User: What surface of the target, a bacterial thioredoxin, does this nanobody cover?

Target sequence: MNHVQTIEAINEMKEQNDLSLLYISRTQCSVCHALLPQVEELLEEKYPSVAAVHVNADELPEIAGEYSIFTVPVMIVFAEGKEMFRKARFVPMEEFDQQLGKLKEAMEA

Starting nanobody: EVQLVESGGGLVQPGGSLRLSCAASGFTFSNYMMGWFRQAPGQEREFVALISMSGSETDYEDSAKGRFTISRDNAKNTVYLQMNSLKPEDTGVYFCAAQNEGYGSVPFQTYWGQGTQVTVSS

Backbone model:
């Protein structure tokens, strides 16, 4: 997952891809470090067409205001540049997989 | 009009206890996860505790585990933070916060209270 450090890079991903995911973490966040590999594996195995970037909110503090970040981790899914859903802190991977799968199906129809 | 109103803060000695309450109005409380955050002077606002919409899942920052308990009463639109074994480093302004999950046509929303002061005297 590409690590980016600017709001512009996030916007470019959202504009250039039909489906995209923004993963937001902080440096001292053990839940974030544990979840990220699970998200990466899911995307590689089932959703290789979903573009994804990782941002550390300690490196880009303005992201907290820009995307209204409450706590970390946060995963935000965009379709055609529009936010469709997000998961924050309590992230059941099976539920996330189901929601992402339904969205991908809706876009292919 | 959305309101989050914290209460229960005050001055307490180390080892003491406080129970914070946050009364919510102006939104469908059961559709929001609720949290408590704190801010000491000159520091960033820090996560303290979070509770899922149904109340079935909770999470705590490391120093709060075993001392603090977050709970909610969806019939009373209220979230609580029971704070036990308080330490001077727990001193700060405690904020109640509410956040939903945006999905479909339901917009993502975040609301913050005004805060209540907690002071643990050394």
């Amino acid at each position: 997952m590409n690590h980016v450090q600017t709001i512009e890079a996030i916007n470019e991903m959202k504009e250039q891809n039909d489906l995209s995911l923004l993963y937001i973490s902080r440096t001292q966040c053990s839940v974030c470090h544990a979840l990220l590999p699970q998200v990466e594996e899911l995307l590689e195995e089932k959703y290789p067409s979903v573009a994804a970037v990782h941002v550390n909110a300690d490196e880009l503090p303005e992201i907290a205001g820009e995307y209204s970040i409450f706590t970390v981790p946060v995963m935000i899914v965009f379709a055609e540049g529009k936010e469709m859903f997000r998961k924050a802190r309590f992230v059941p991977m099976e539920e996330f997989d189901q929601q992402l799968g339904k969205l991908k199906e809706a876009m292919e129809a | 009009e959305v309101q989050l109103v914290e209460s229960g803060g005050g001055l307490v000695q180390p080892g003491g206890s406080l129970r914070l309450s946050c009364a919510a109005s102006g939104f469908t409380f059961s559709n929001y996860m609720m949290g408590w955050f704190r801010q000491a002077p000159g520091q960033e606002r820090e996560f303290v505790a979070l509770i899922s919409m149904s109340g079935s899942e909770t999470d705590y920052e490391d120093s709060a585990k075993g001392r603090f308990t977050i709970s909610r009463d969806n019939a009373k639109n209220t979230v609580y933070l029971q704070m036990n074994s308080l330490k001077p480093e727990d001193t700060g302004v405690y904020f109640c916060a509410a956040q939903n999950e945006g999905y479909g046509s339901v917009p993502f929303q975040t609301y913050w209270g005004q805060g209540t002061q907690v002071t643990v005297s050394s």

Advisor: The site spans a strand, nearby loops and part of a helix, mixing aromatic and charged side chains. All structures and binding effects here come from computer predictions of the interface, not from measurements. Residues are numbered sequentially along each chain, without an antibody scheme. Each step is compared with the parent sequence, the best design up to that point.

User: What does L50N+F108D do?

Advisor: L50 is in the binder's CDR2 and F108 in its CDR3. Their partners are unknown because the starting nanobody cannot be placed reliably on the target. The variant is a poorer predicted binder, and its placement is uncertain too.

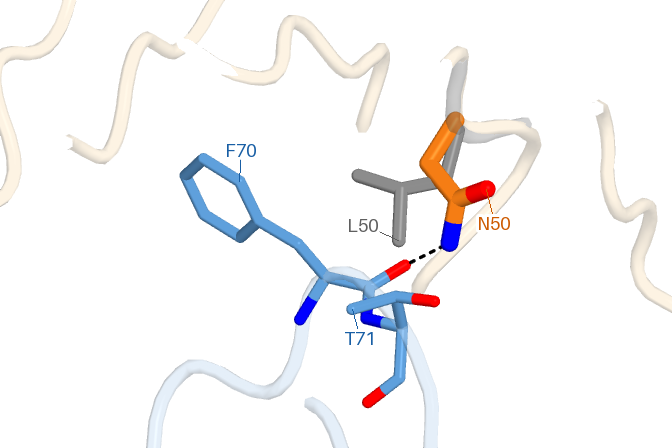
L50N near target F70 and T71, with the old binder overlaid on the new pose (old side chain gray, new orange, target blue). The close-ups each come from a single predicted structure, whose polar contacts are dashed; only those that persist from model to model count as bonds in the text.

User: And L50D alone?

Advisor: Exchanging the leucine for an acid makes the modelled interaction weaker. No dependable contacts emerge to explain why.

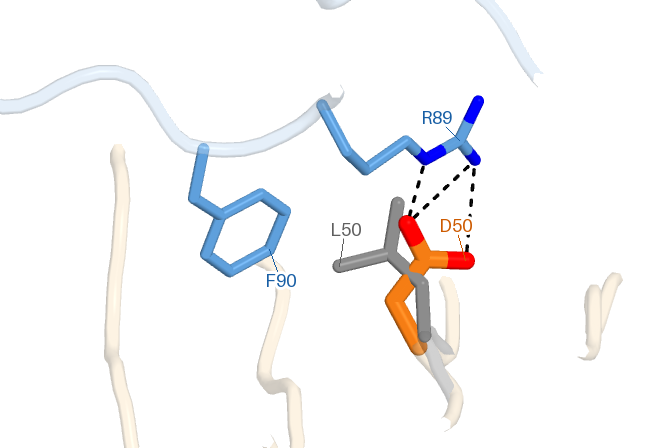
L50D overlaid near target R89 and F90.

User: What about L50M+D59A?

Advisor: This keeps position 50 hydrophobic and removes a CDR2 charge. It underperforms in silico, still without a settled pose, and the two effects cannot be separated.

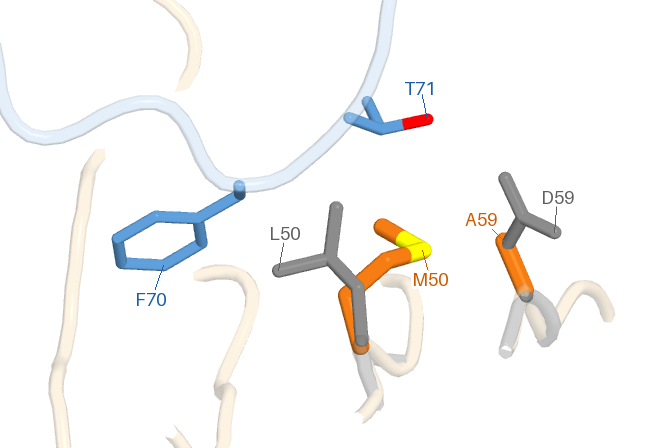
L50M+D59A overlaid near target F70 and T71.

User: How does L50N+F108Q fare?

Advisor: Two hydrophobic side chains become amides, which is expected to reduce affinity. The docking remains unresolved.

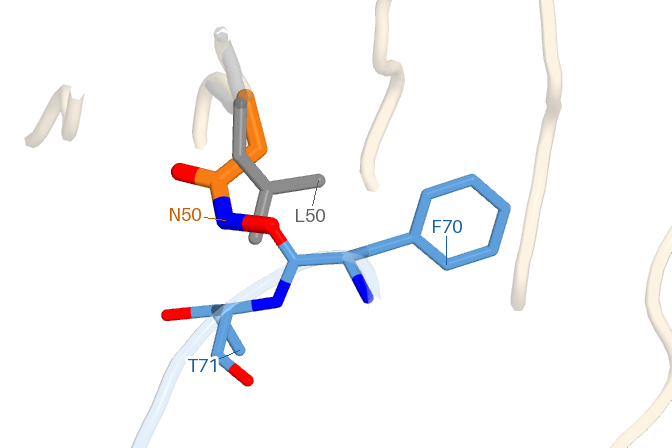
L50N overlaid near target F70 and T71.

User: And N31T+E101N?

Advisor: This alters a polar CDR1 residue and neutralizes a CDR3 acid. It is expected to be a weaker binder, with no trustworthy geometry to supply a reason.

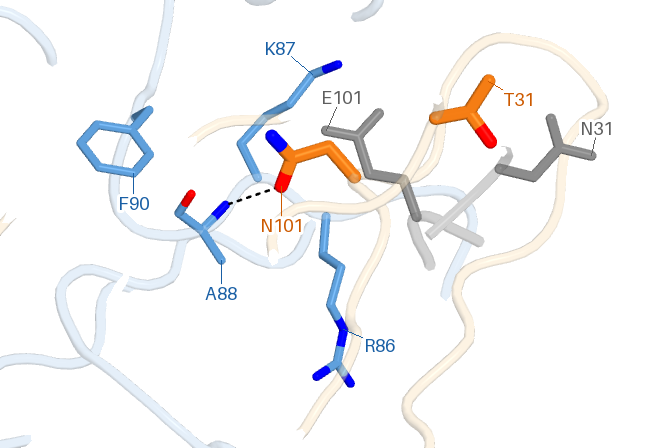
N31T+E101N with target R86, K87, A88 and F90.

User: What happens with E57F+A98F?

Advisor: Aromatic rings replace an acid in CDR2 and a methyl group in CDR3. The modelled interaction gets weaker, and the binder's position stays uncertain.

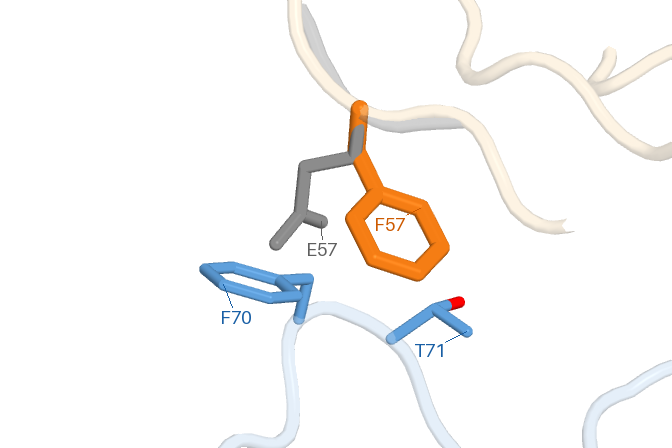
E57F overlaid near target F70 and T71.

User: What about L50R?

Advisor: A positive charge in place of leucine also underperforms in silico and gives no reliable pose. Every replacement of L50 so far fares worse, hinting that leucine suits the position. The starting design remains the parent sequence.

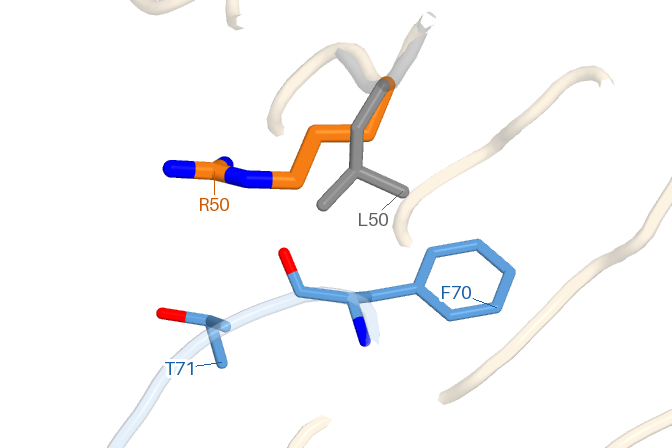
L50R overlaid near target F70 and T71.

User: And Y103F?

Advisor: This removes the hydroxyl from a CDR3 tyrosine whose contacts are unknown. The result is a far better predicted binder and becomes the parent sequence. The nanobody now docks in a defined way, though F103 only grazes target Q99. A less polar ring may suit that spot, but so light a contact does not explain so large a gain.

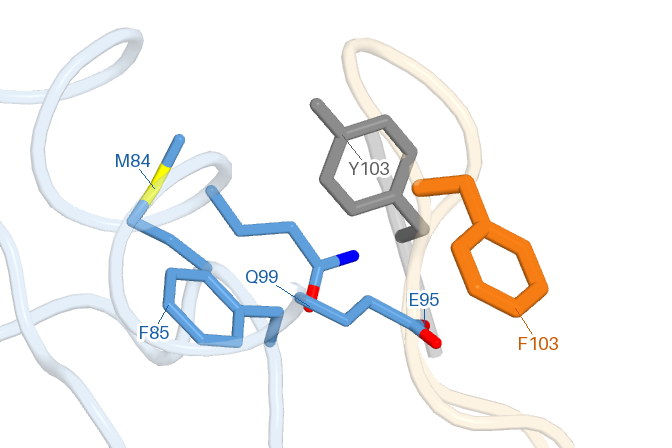
Y103F with target M84, F85, E95 and Q99.

User: What does S52F+E101D do?

Advisor: S52 in CDR2 rests against target F90. Binder E101 lies along target R86 and K87, making a backbone-to-backbone hydrogen bond with the former and a salt bridge with the latter, close to the like charge of target E95. The variant is expected to be a far weaker binder, and the defined pose disappears. A ring may crowd target F90, or the shorter acid may fit poorly; this step cannot tell which.

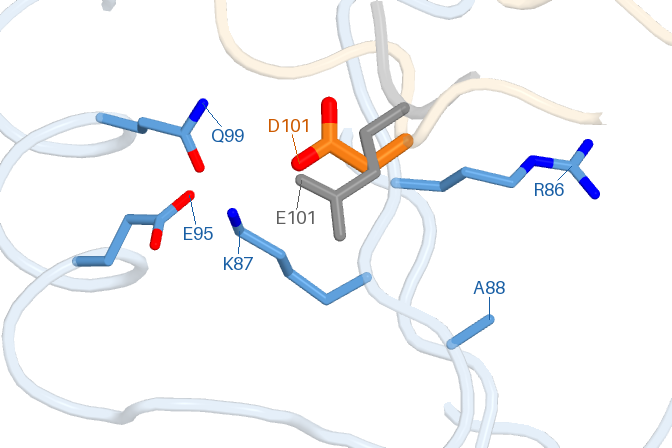
E101D overlaid on the earlier pose, with target R86, K87, A88, E95 and Q99.

User: How about N31S+M53R?

Advisor: Neither N31 in CDR1 nor M53 in CDR2 touches the target consistently. The pair outperforms the parent sequence in silico and is carried forward. S31 still has no steady partner, whereas R53 forms a salt bridge with E95 on the target's helix. That attraction plausibly outweighs repulsion from nearby target K87, although neither substitution is tested alone.

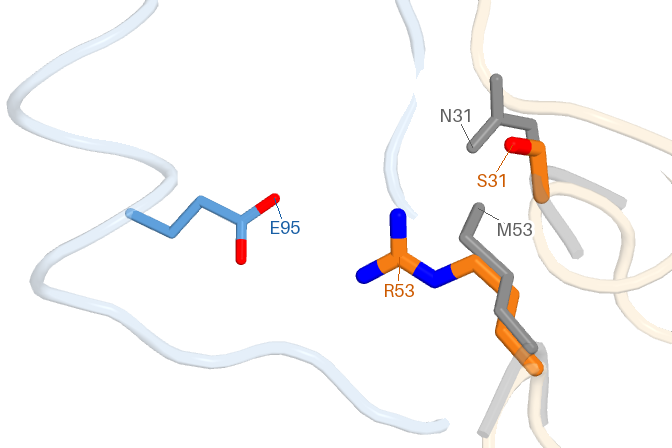
N31S+M53R with target E95.

User: And R53M+F103Y?

Advisor: R53 pairs with target E95, and F103 now sits against target Q99. Reverting both is expected to reduce affinity sharply, and the placement becomes unreliable. Losing the salt bridge and restoring the hydroxyl may both contribute. The remaining substitution, N31S, is not enough to hold the pose.

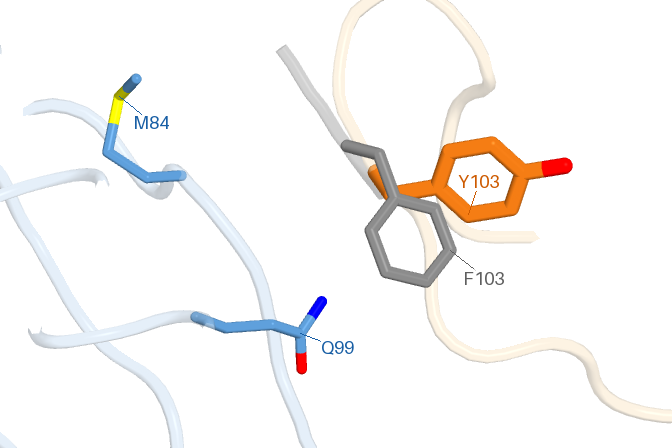
F103Y with target M84 and Q99.

User: What about S52Y+E101D?

Advisor: S52 still meets target F90, and E101 still engages target R86 and K87. The modelled interaction gets far weaker, leaving no dependable contacts. Again a large ring at 52 arrives together with the shorter acid, so the cause is ambiguous.

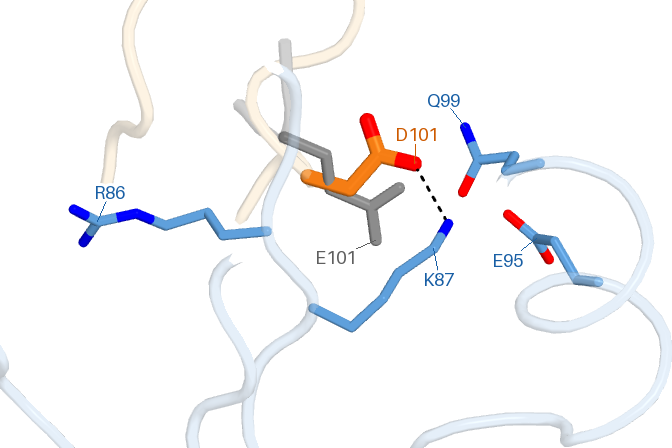
E101D with target R86, K87, E95 and Q99.

User: How does S52N+T110S fare?

Advisor: S52 contacts target F90, while T110 in CDR3 leans on target F70. This is a better predicted binder, and both substitutions are kept. N52 stays against target F90, S110 only brushes target F70, and binder F108 loses its contact with target E83. Asparagine may fit beside the ring more snugly than serine, but the contacts neither explain the gain nor assign it to one substitution.

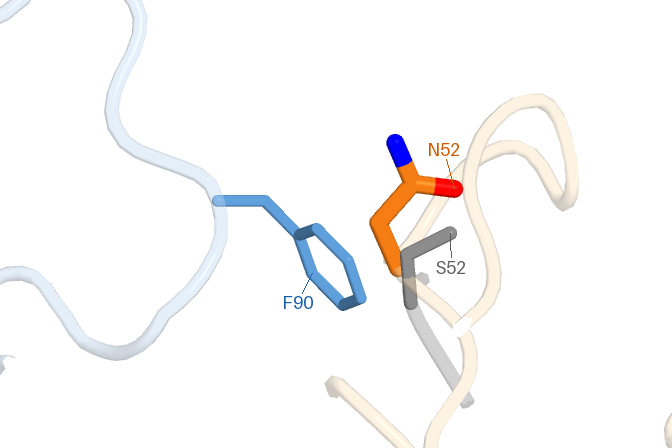
S52N with target F90.

User: And T58W?

Advisor: T58 in CDR2 makes only glancing contact with target F90. Predicted binding is essentially unchanged, so the parent sequence keeps threonine. Tryptophan touches the same ring just as lightly, suggesting that the added bulk lies outside the interface.

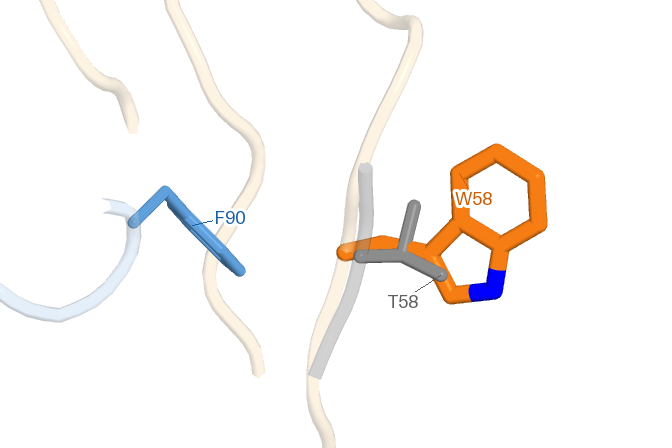
T58W with target F90.

User: What does L50W do?

Advisor: L50 nestles against R89 and F90 in a target loop. The variant is a far poorer predicted binder and no longer docks reliably. Tryptophan is probably too large here. Since the earlier replacements also underperform, leucine's shape and hydrophobicity may both matter.

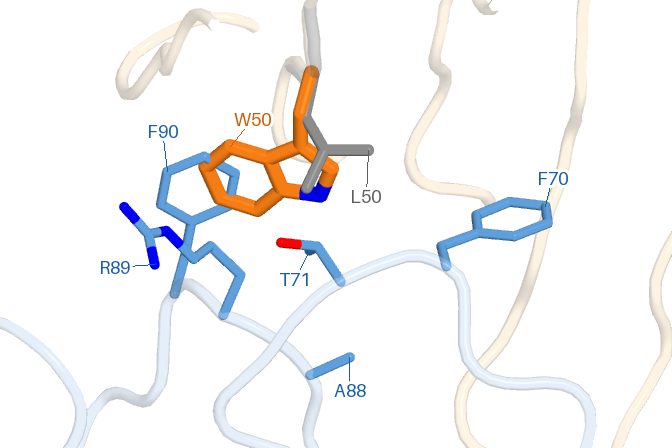
L50W overlaid on the earlier pose, with target F70, T71, A88, R89 and F90.

User: What about L50F+D59Y?

Advisor: Both original residues contact target R89 and F90, and D59 also forms a salt bridge with that arginine. The pair underperforms heavily in silico, with no settled pose. Crowding and the lost charge pair are both plausible causes.

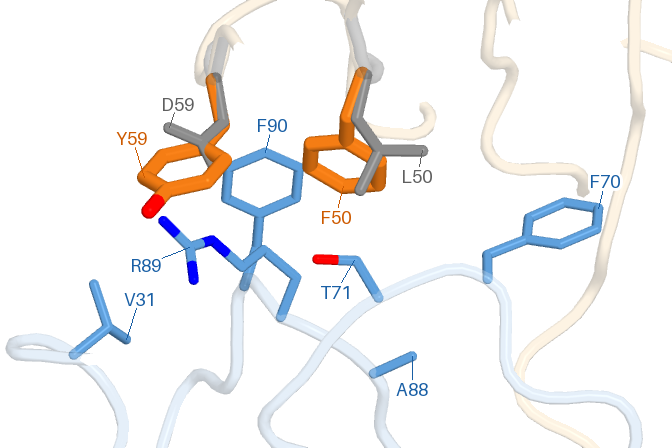
L50F+D59Y overlaid on the earlier pose, with target V31, F70, T71, A88, R89 and F90.

User: And E101D alone?

Advisor: E101 lies against target R86 and K87, with its backbone hydrogen bond and salt bridge, near target E95. Shortening it is expected to enhance affinity, and D101 joins the parent sequence. Aspartate gives up the packing but keeps both polar links and remains near target E95. Binder F108 also regains target E83, so the shorter acid may let CDR3 settle better. This points to the rings at 52 as the likelier problem in the earlier pairs, though the parent sequence has changed since then.

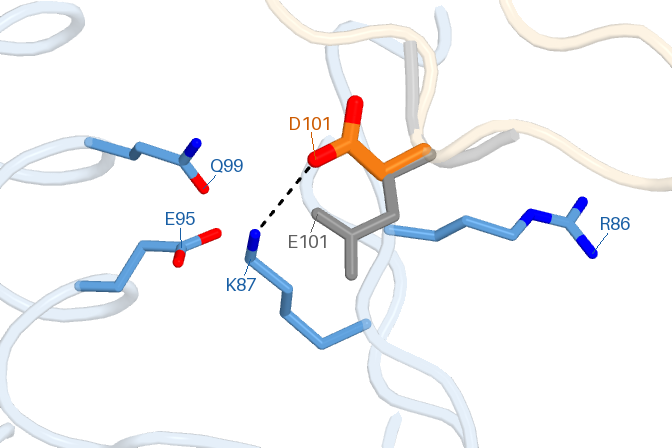
E101D with target R86, K87, E95 and Q99.

User: What happens with A98W+F108W?

Advisor: A98 lightly touches target F70, while F108 lies against target S68, E83 and R86. With tryptophan at both CDR3 positions, the modelled interaction gets far weaker and the pose becomes uncertain. Either ring could overfill its space.

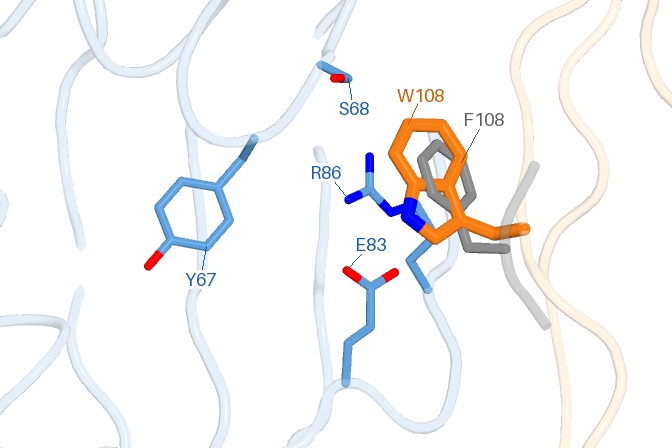
F108W with target Y67, S68, E83 and R86.

User: Which design is best overall?

Advisor: The one carrying N31S+S52N+M53R+E101D+Y103F+T110S. It is expected to be a far stronger binder than the starting nanobody, and its interface is predicted with confidence.

Final sequence: EVQLVESGGGLVQPGGSLRLSCAASGFTFSSYMMGWFRQAPGQEREFVALINRSGSETDYEDSAKGRFTISRDNAKNTVYLQMNSLKPEDTGVYFCAAQNDGFGSVPFQSYWGQGTQVTVSS

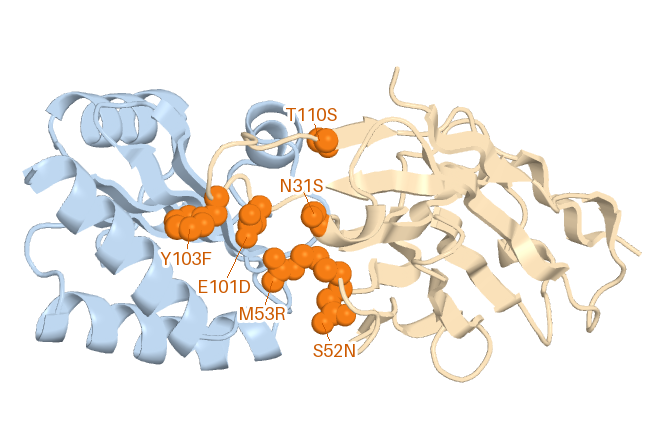
The final complex, with the target pale blue, the binder pale orange and side chains that differ from the start as orange spheres.

User: What does this target want from a binder?

Advisor: The predictions favor close packing around two phenylalanines in the target's loops. Target F90 is met by binder M33, L50, N52, E57 and D59. Target F70 is met by binder A97 and Q99 plus framework F37 and W112, and binder Q99 also hydrogen-bonds to the backbone of target S68.

They also favor complementary charges: binder D59 with target R89, binder R53 with target E95, and binder D101 with target K87. At 101 the shorter acid is preferred, with its backbone bonded to that of target R86. Phenylalanine suits binder position 103, against target F85, Q99 and K102, and position 108, against target S68, E83 and R86.

The predictions argue for keeping leucine at binder position 50 and a small polar residue at 52, and against tyrosine at 103. On the less certain evidence of paired substitutions, they also disfavor aromatic rings at 52, 57, 59 and 98, and polar or larger replacements for F108.